The starting design was a 119-residue nanobody (VHH) directed against the catalytic subunit of a bacterial molybdopterin synthase. It could not be placed on the target in any reliable orientation.

Target sequence: MDITKTIAQLKQEPGFAENVGMLLAHNGVVRGWSRGDGKPVSAVTVKVDHDKIEALRQEYEQKPGIFRVLIEACEGTLKPGDDLLFIIVAGALREDVKPVLAEVLDRVKDEAVTKSEAKLA

Starting nanobody sequence: QVQLVESGGGLVQPGGSLRLSCAASGRNVHNLTINWVRQPPGKGLEWVSGINGDGSIITYADSVEGRFTIIRDNDKKMVYLQMTSLKTEDTAVYYCARTGQWPNDLKYEGQGTQVTVSS

The two are predicted to dock like this:
Amino acid sequence: MDITKTIAQLKQEPGFAENVGMLLAHNGVVRGWSRGDGKPVSAVTVKVDHDKIEALRQEYEQKPGIFRVLIEACEGTLKPGDDLLFIIVAGALREDVKPVLAEVLDRVKDEAVTKSEAKLA
Amino acid sequence: QVQLVESGGGLVQPGGSLRLSCAASGRNVHNLTINWVRQPPGKGLEWVSGINGDGSIITYADSVEGRFTIIRDNDKKMVYLQMTSLKTEDTAVYYCARTGQWPNDLKYEGQGTQVTVSS
């Protein structure tokens, strides 16, 4: 996902200007070291449940004050610096948007994405 | 998984009224944001109206504002388009659609319902 281009396209959706006061974006990126043991990471293999991603996108898009939810999880073998995850939440008020981004992010990581780290020998 | 089925179209005279229905079925269909889109003869799709999950956000195209009303009944899993003051240029196949995973991406799977406005 190109976040800047995607936000520009969202601004063209009918009703955006009338109903959206905040967009928040999450961009998860592969870190060069393991959270568990601090050791260098050479690659991350990511598996994505795309049906679960779509279900979560729809579930959170239905929350009060939410105009749109977009989710793209990157699948495959990724290297440090590569993108893992994009989430954009657009809605009326920060009180609507902030909790939704935080919750959907946790749900996606817990339920829809499985990661396996490869370490340097 | 989500199915949206349109009904209620027909032939009406200019100035007449119709109510279109969109029935939603499948998993996680409660409170979906629903849009009405239409395809006039020989033209591409044109967005008409939208309503979010709890009905707090309702939008209309300029060409139909004041004449069409979008209504939702979540208990029945229905969205309606109440059309009044119909014009010949409202002639189209009407579809109900959900939002897709990309901006401006609307997903519709039904056959649509034909509205013909003719004297």

All structures and outcomes described here were computed, and remain plausible predictions untested by experiment. Residues are numbered sequentially along each chain, not by an antibody scheme. Each variant was compared with the template, the best design up to that point.

## Variant 1

Pro103 to Tyr, in the binder's third hypervariable loop (CDR3), was predicted to be detrimental to binding. Neither design had a reliable pose, so contacts could not explain the loss.

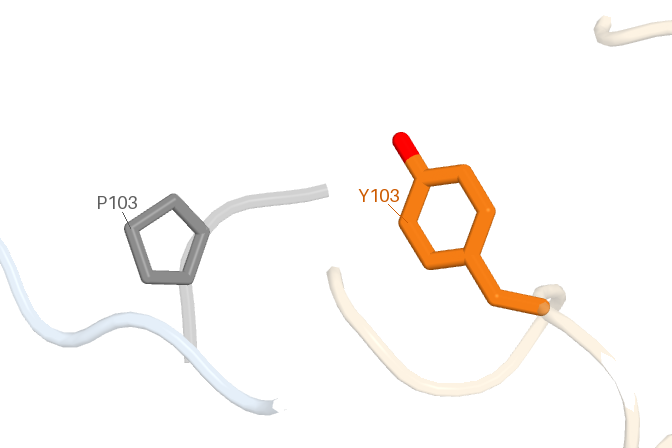
Pro103 to Tyr, with the old binder laid onto the new pose, the old side chain gray and the new one orange; target residues, blue elsewhere, are too distant to appear. The close-ups each come from a single predicted structure, whose polar contacts are dashed; the description keeps to bonds found in a majority of the models.

## Variant 2

With Thr99 to Leu and Pro103 to Arg, both in CDR3, predicted affinity fell. The pose remained uncertain, and the two effects could not be separated.

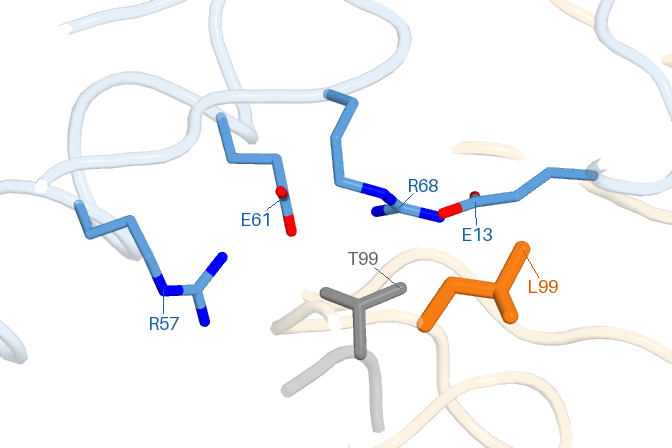
Thr99 to Leu, with target Glu13, Arg57, Glu61 and Arg68.

## Variant 3

With Leu32 to Ile in CDR1 and Pro103 to His, the binder was expected to bind less avidly. There was still no dependable interface to interpret, and the starting design remained the template.

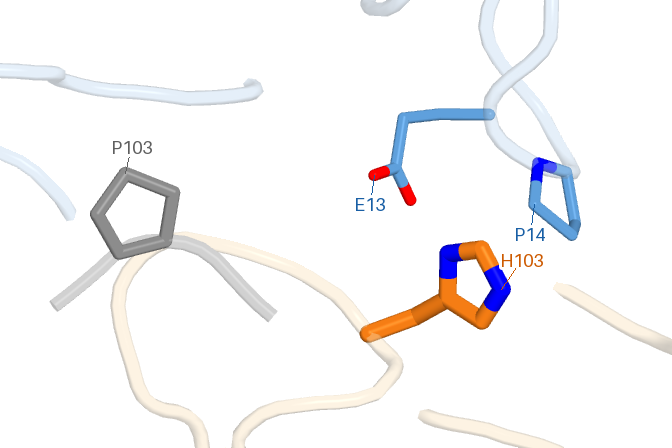
Pro103 to His near target Glu13 and Pro14, with the old binder laid onto the new pose.

## Variant 4

Thr59 to Leu, just after CDR2, yielded a tighter predicted binder and became the template. A defined pose emerged, with Leu59 resting against Pro14 and Gly15 in a target loop. Leucine's longer, nonpolar side chain may have provided a foothold there.

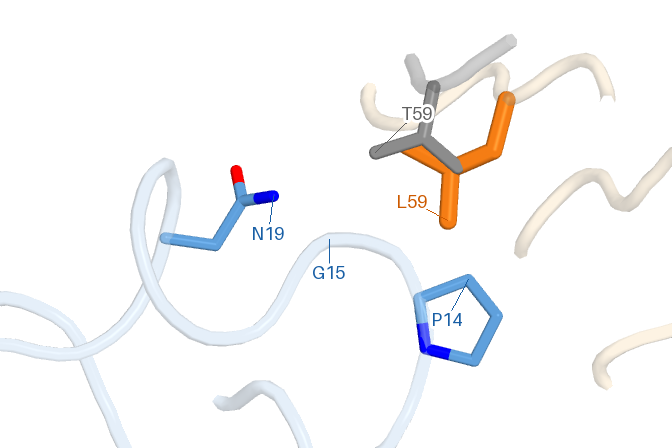
Thr59 to Leu, with target Pro14, Gly15 and Asn19.

## Variant 5

The sequence containing Thr33 to Ser and Leu59 to Ser was modelled to bind more tightly and was carried forward. Ser59 exchanged leucine's packing for a hydrogen bond to target Asn19, while position 33 lost its bond to target Gln62. Binder Asn28 replaced Gly53 as a backbone partner of that glutamine, and binder Asn52 bonded to the backbone of target Ile66. Neither mutation could be credited alone.

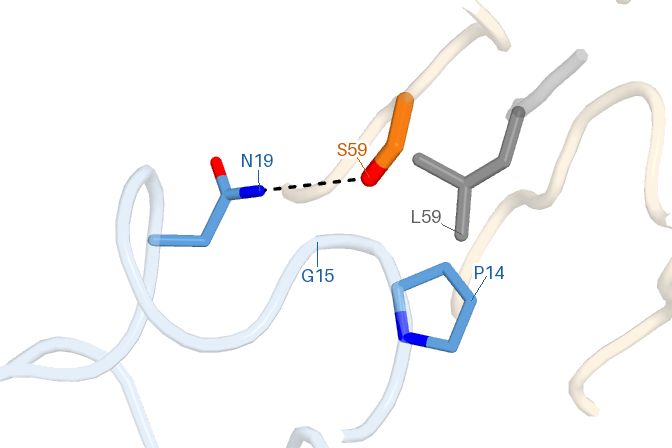
Leu59 to Ser, with target Pro14, Gly15 and Asn19.

## Variant 6

This variant combined Ser33 to Arg, Thr99 to Arg and Trp102 to Ser. It hurt predicted binding severely, leaving no reliable pose. In the template, Thr99 had hydrogen-bonded to target Arg57 and Glu61, and the Trp102 backbone to target Arg68. Added bulk and positive charge near those arginines may have contributed, as may removing the indole ring.

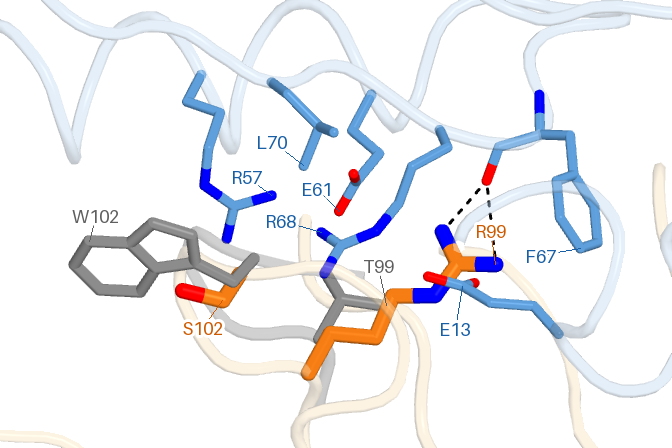
Thr99 to Arg and Trp102 to Ser, with target residues including Arg57, Glu61 and Arg68.

## Variant 7

Ser33 to Thr, Asn52 to Lys and Asp54 to Tyr were together predicted to be beneficial, and all entered the template. Thr33 regained its hydrogen bond to target Gln62, and Tyr54 lay against the same residue, whereas Asp54 had touched target Pro64. Lys52 packed against target Phe67 and bonded to the backbones of Glu61 and Phe67 instead of Ile66. Lysine's long chain and terminal amine plausibly suited this mix of aromatic surface and carbonyl oxygens, although its effect was not isolated.

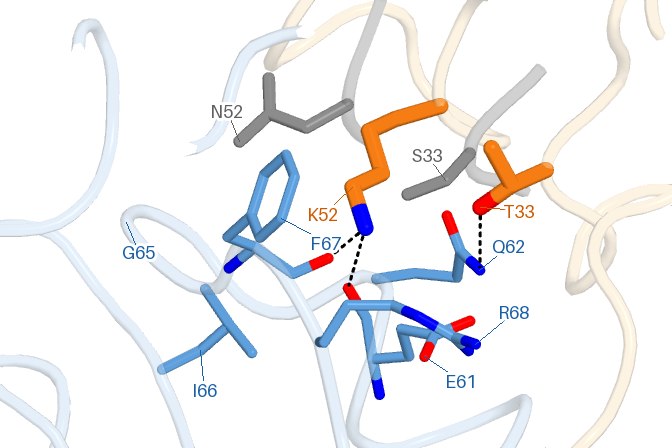
Asn52 to Lys and Ser33 to Thr, with target residues including Glu61, Gln62, Ile66 and Phe67.

## Variant 8

For Tyr54 to Thr with Thr99 to Pro, computed affinity fell sharply. The original residues had rested on target Gln62 and Arg68 respectively, and the variant could not be placed reliably. Threonine offers less surface than tyrosine, and proline may have distorted the base of CDR3.

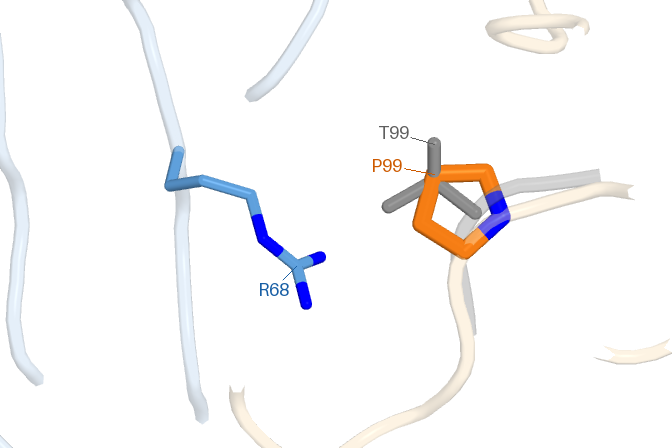
Thr99 to Pro, beside target Arg68.

## Variant 9

With Asn104 to Ser in CDR3, the binder was expected to bind far less avidly. Its backbone bond to target Glu13 survived, but the side-chain bond to the backbone of target Gln9 disappeared. Serine was probably too short to reach, and new bonds from binder Thr99 to target Arg57 and Glu61 did not compensate.

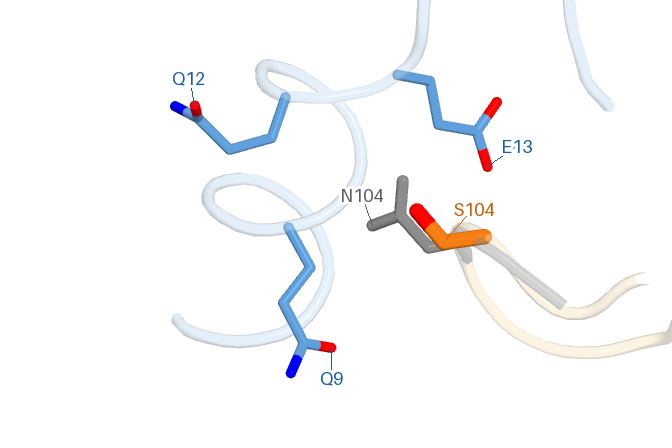
Asn104 to Ser, with target Gln9, Gln12 and Glu13.

## Variant 10

Asn31 to Arg with Gly53 to Tyr yielded a much looser predicted binder. Both positions kept their contacts, including backbone bonds to target Gln62. However, binder Leu32 and Tyr54 lost their packing against target Gln58 and Gln62, suggesting that the larger side chains displaced their neighbours.

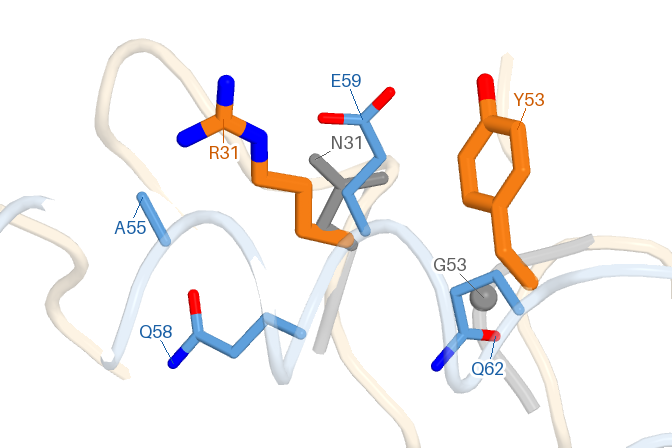
Asn31 to Arg and Gly53 to Tyr, with target Ala55, Gln58, Glu59 and Gln62.

## Variant 11

The sequence containing Pro103 to Ile was modelled to bind much more loosely. Proline had nestled against target Thr6, Gln9 and Leu10 on a helix and Leu70 on a strand. Isoleucine lost the Thr6 contact, and the bonds from binder Lys52 and Asn104 to the backbones of target Glu61 and Gln9 also disappeared. Hydrophobicity alone therefore seemed insufficient, and proline's compact ring probably also held the loop in shape.

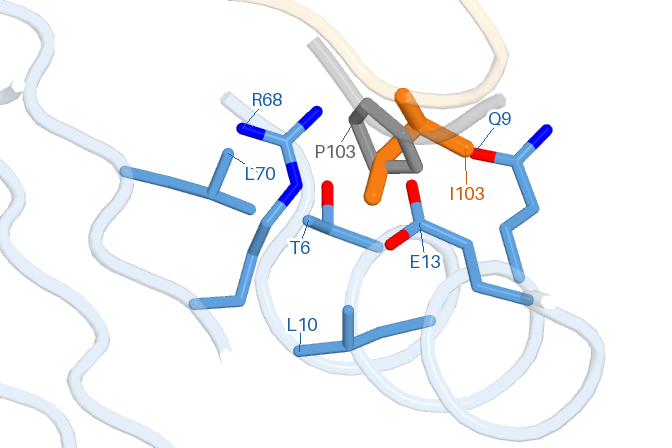
Pro103 to Ile, with target residues including Thr6, Gln9, Leu10 and Leu70.

## Variant 12

This variant paired Asn31 to Arg with Ile57 to Leu. It hurt predicted binding greatly. Position 31 lost contact with target Gln58, and position 57 kept target Asn19 but lost Phe67. Isoleucine's branching may fit that ring better, although Arg31, shared with variant 10, could also explain the decline.

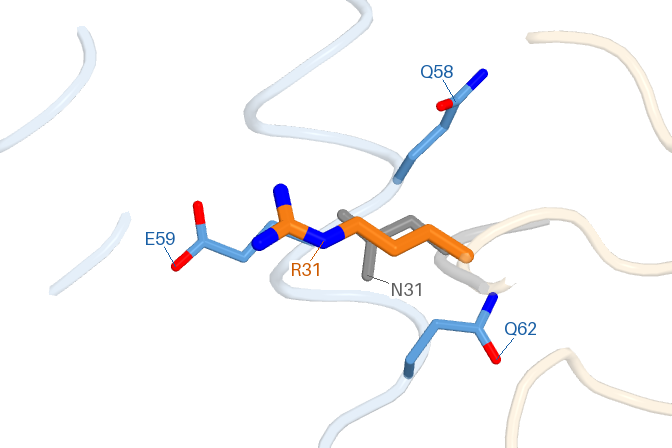
Asn31 to Arg, with target Gln58, Glu59 and Gln62.

## Variant 13

Ser59 to Leu with Gln101 to Lys was predicted to be beneficial, and both entered the template. Ser59 had by then only grazed the target, whereas Leu59 packed against its Gly15. Lys101 lay along target Arg57 as glutamine had, and binder Lys52 gained a bond to the backbone of target Ile66. Better packing at position 59 or attraction between Lys101 and nearby target Glu54 might have helped, but the two were not separated.

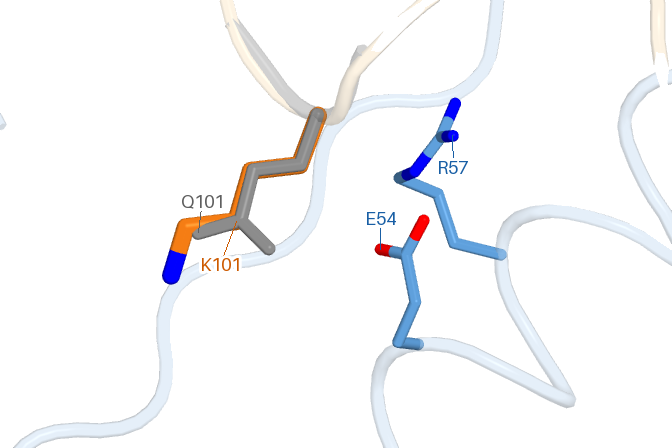
Gln101 to Lys, with target Glu54 and Arg57.

## Variant 14

For Asn31 to Gly with Pro103 to Arg, predicted affinity fell steeply and the pose became uncertain. Glycine removed a side chain from the contact with target Gln58 and Glu59. Arginine probably fitted poorly where proline had met target Leu10 and Leu70.

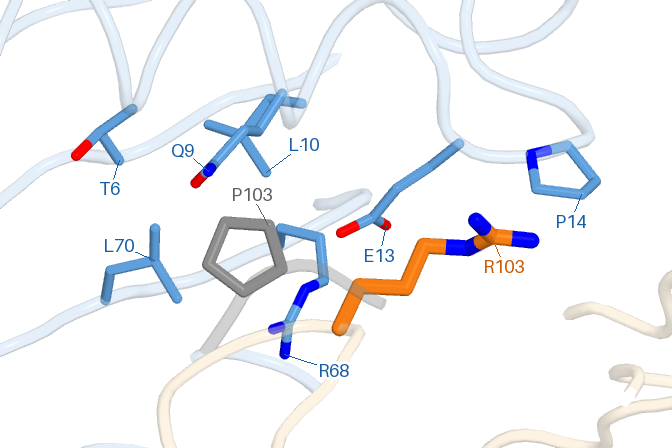
Pro103 to Arg, with target residues including Thr6, Leu10, Arg68 and Leu70.

## Variant 15

With Tyr54 to Ile and Pro103 to Lys, the binder was expected to bind far less avidly. No dependable pose remained. The mutations removed the ring resting on target Gln62 and again put a flexible, charged chain at proline's largely nonpolar site; either could have been responsible.

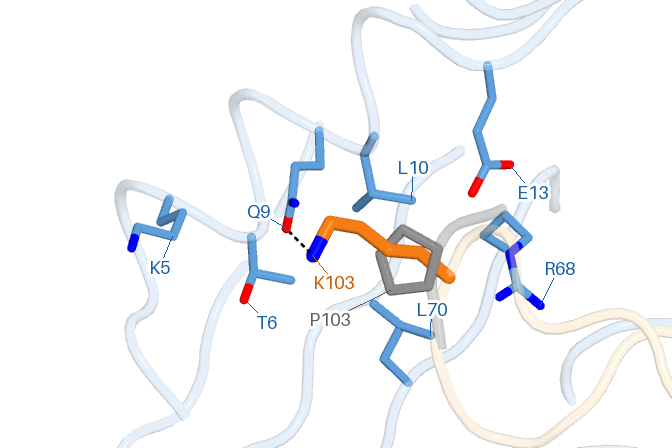
Pro103 to Lys, with target residues including Thr6, Gln9, Leu10 and Leu70.

## Variant 16

Lys52 to Trp with Leu59 to Ser yielded a far looser predicted binder. Trp52 still touched target Phe67 but made none of lysine's bonds to the target backbone. The pose shifted, and binder Asn31 and Leu32 lost their packing around target Gln58, while Ser59 bonded to target Glu18 and Asn19. Because earlier templates had tolerated Ser59, tryptophan was the likelier cause.

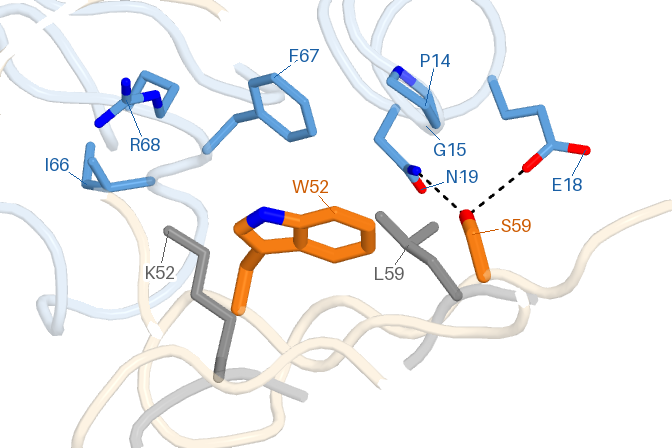
Lys52 to Trp and Leu59 to Ser, with target residues including Glu18, Asn19, Ile66 and Phe67.

## Variant 17

The sequence containing Arg98 to His and Gly100 to Tyr was modelled to bind much more loosely, with no reliable placement. Arg98 had formed a salt bridge with target Glu54, which the shorter, mostly neutral histidine was unlikely to preserve. The Gly100 backbone had bonded to target Arg57 and Arg68, an approach that may have left no room for a ring.

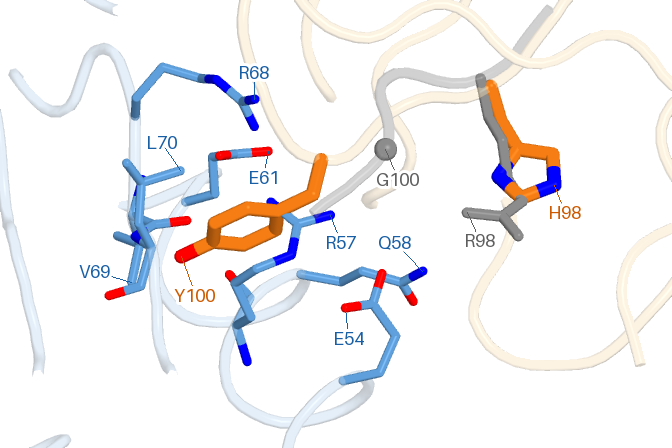
Gly100 to Tyr and Arg98 to His, laid onto the template's pose, with target residues including Glu54, Arg57 and Arg68.

## Variant 18

This variant carried Lys101 to Tyr and Pro103 to Thr. It hurt predicted binding severely. Tyr101 added contacts with target Arg68, Leu70 and Ile71, but Thr103 bonded to target Glu13 and left part of proline's site to binder Trp102. Binder Thr99 and Gly100 both lost target Arg68, suggesting a loop rearrangement that cost more than the new contacts returned.

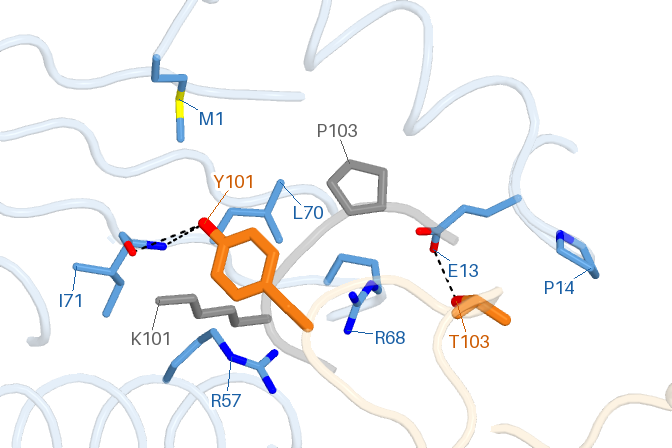
Lys101 to Tyr and Pro103 to Thr, with target residues including Glu13, Arg57, Arg68, Leu70 and Ile71.

## Variant 19

Asn31 to Gly, Tyr54 to Phe and Arg98 to Lys were together predicted to be strongly detrimental, and the pose was no longer defined. Glycine may have weakened packing against target Gln58 and Glu59, while lysine may not have reproduced arginine's bridge to target Glu54. Position 54 of the binder, previously against target Gln62, lost only a hydroxyl. No single cause could be assigned.

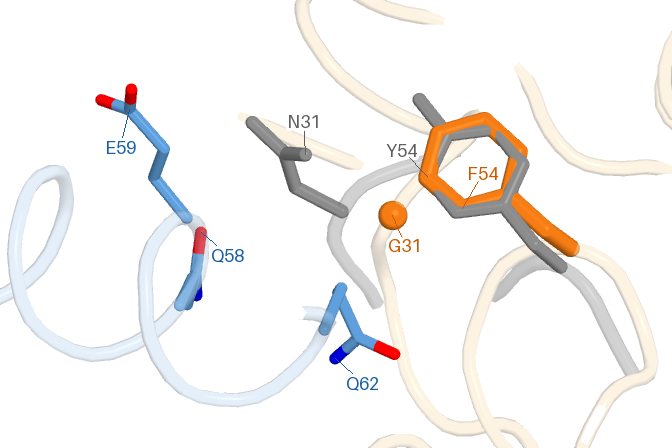
Asn31 to Gly and Tyr54 to Phe, laid onto the template's pose, with target Gln58, Glu59 and Gln62.

## The best design and the target's preferences

Variant 13 was the best overall, with a confidently modelled interface and far stronger predicted binding than the starting design. Its net mutations were Asn52 to Lys, Asp54 to Tyr, Thr59 to Leu and Gln101 to Lys.

Final sequence: QVQLVESGGGLVQPGGSLRLSCAASGRNVHNLTINWVRQPPGKGLEWVSGIKGYGSIILYADSVEGRFTIIRDNDKKMVYLQMTSLKTEDTAVYYCARTGKWPNDLKYEGQGTQVTVSS

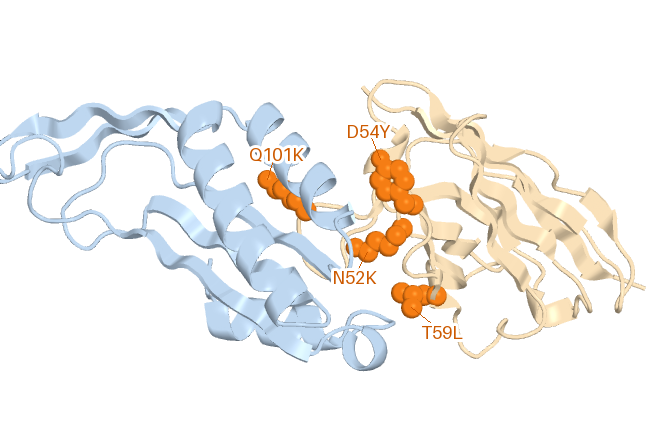
The final complex, with the target pale blue, the binder pale orange and side chains that differ from the start as orange spheres.

In CDR3, the predictions favored a compact proline at 103 against target Thr6, Gln9, Leu10 and Leu70, followed by an asparagine able to reach the backbone of target Gln9. Single mutations supported both preferences. Combined mutations pointed to arginine at 98 for target Glu54, and to small Thr99 and Gly100 residues that let the loop approach target Arg57 and Arg68, with lysine accepted at 101.

Elsewhere, the predictions favored lysine at 52 to donate hydrogen bonds to the target backbone at Glu61, Ile66 and Phe67. Binder Asn31, Thr33, Gly53 and Tyr54 surrounded target Gln62, and Ile57 lay against target Asn19 and Phe67, though none was tested alone. At 59, leucine beside target Gly15 was preferred to threonine, while serine's value seemed to depend on context.

The predictions disfavored replacing Pro103, shortening Asn104, and combinations that put arginine or glycine at 31, replaced Arg98 or Thr99, or placed aromatic bulk at 52, 53 or 100. Preserving loop shape and the existing backbone hydrogen bonds appeared to matter more than adding contacts.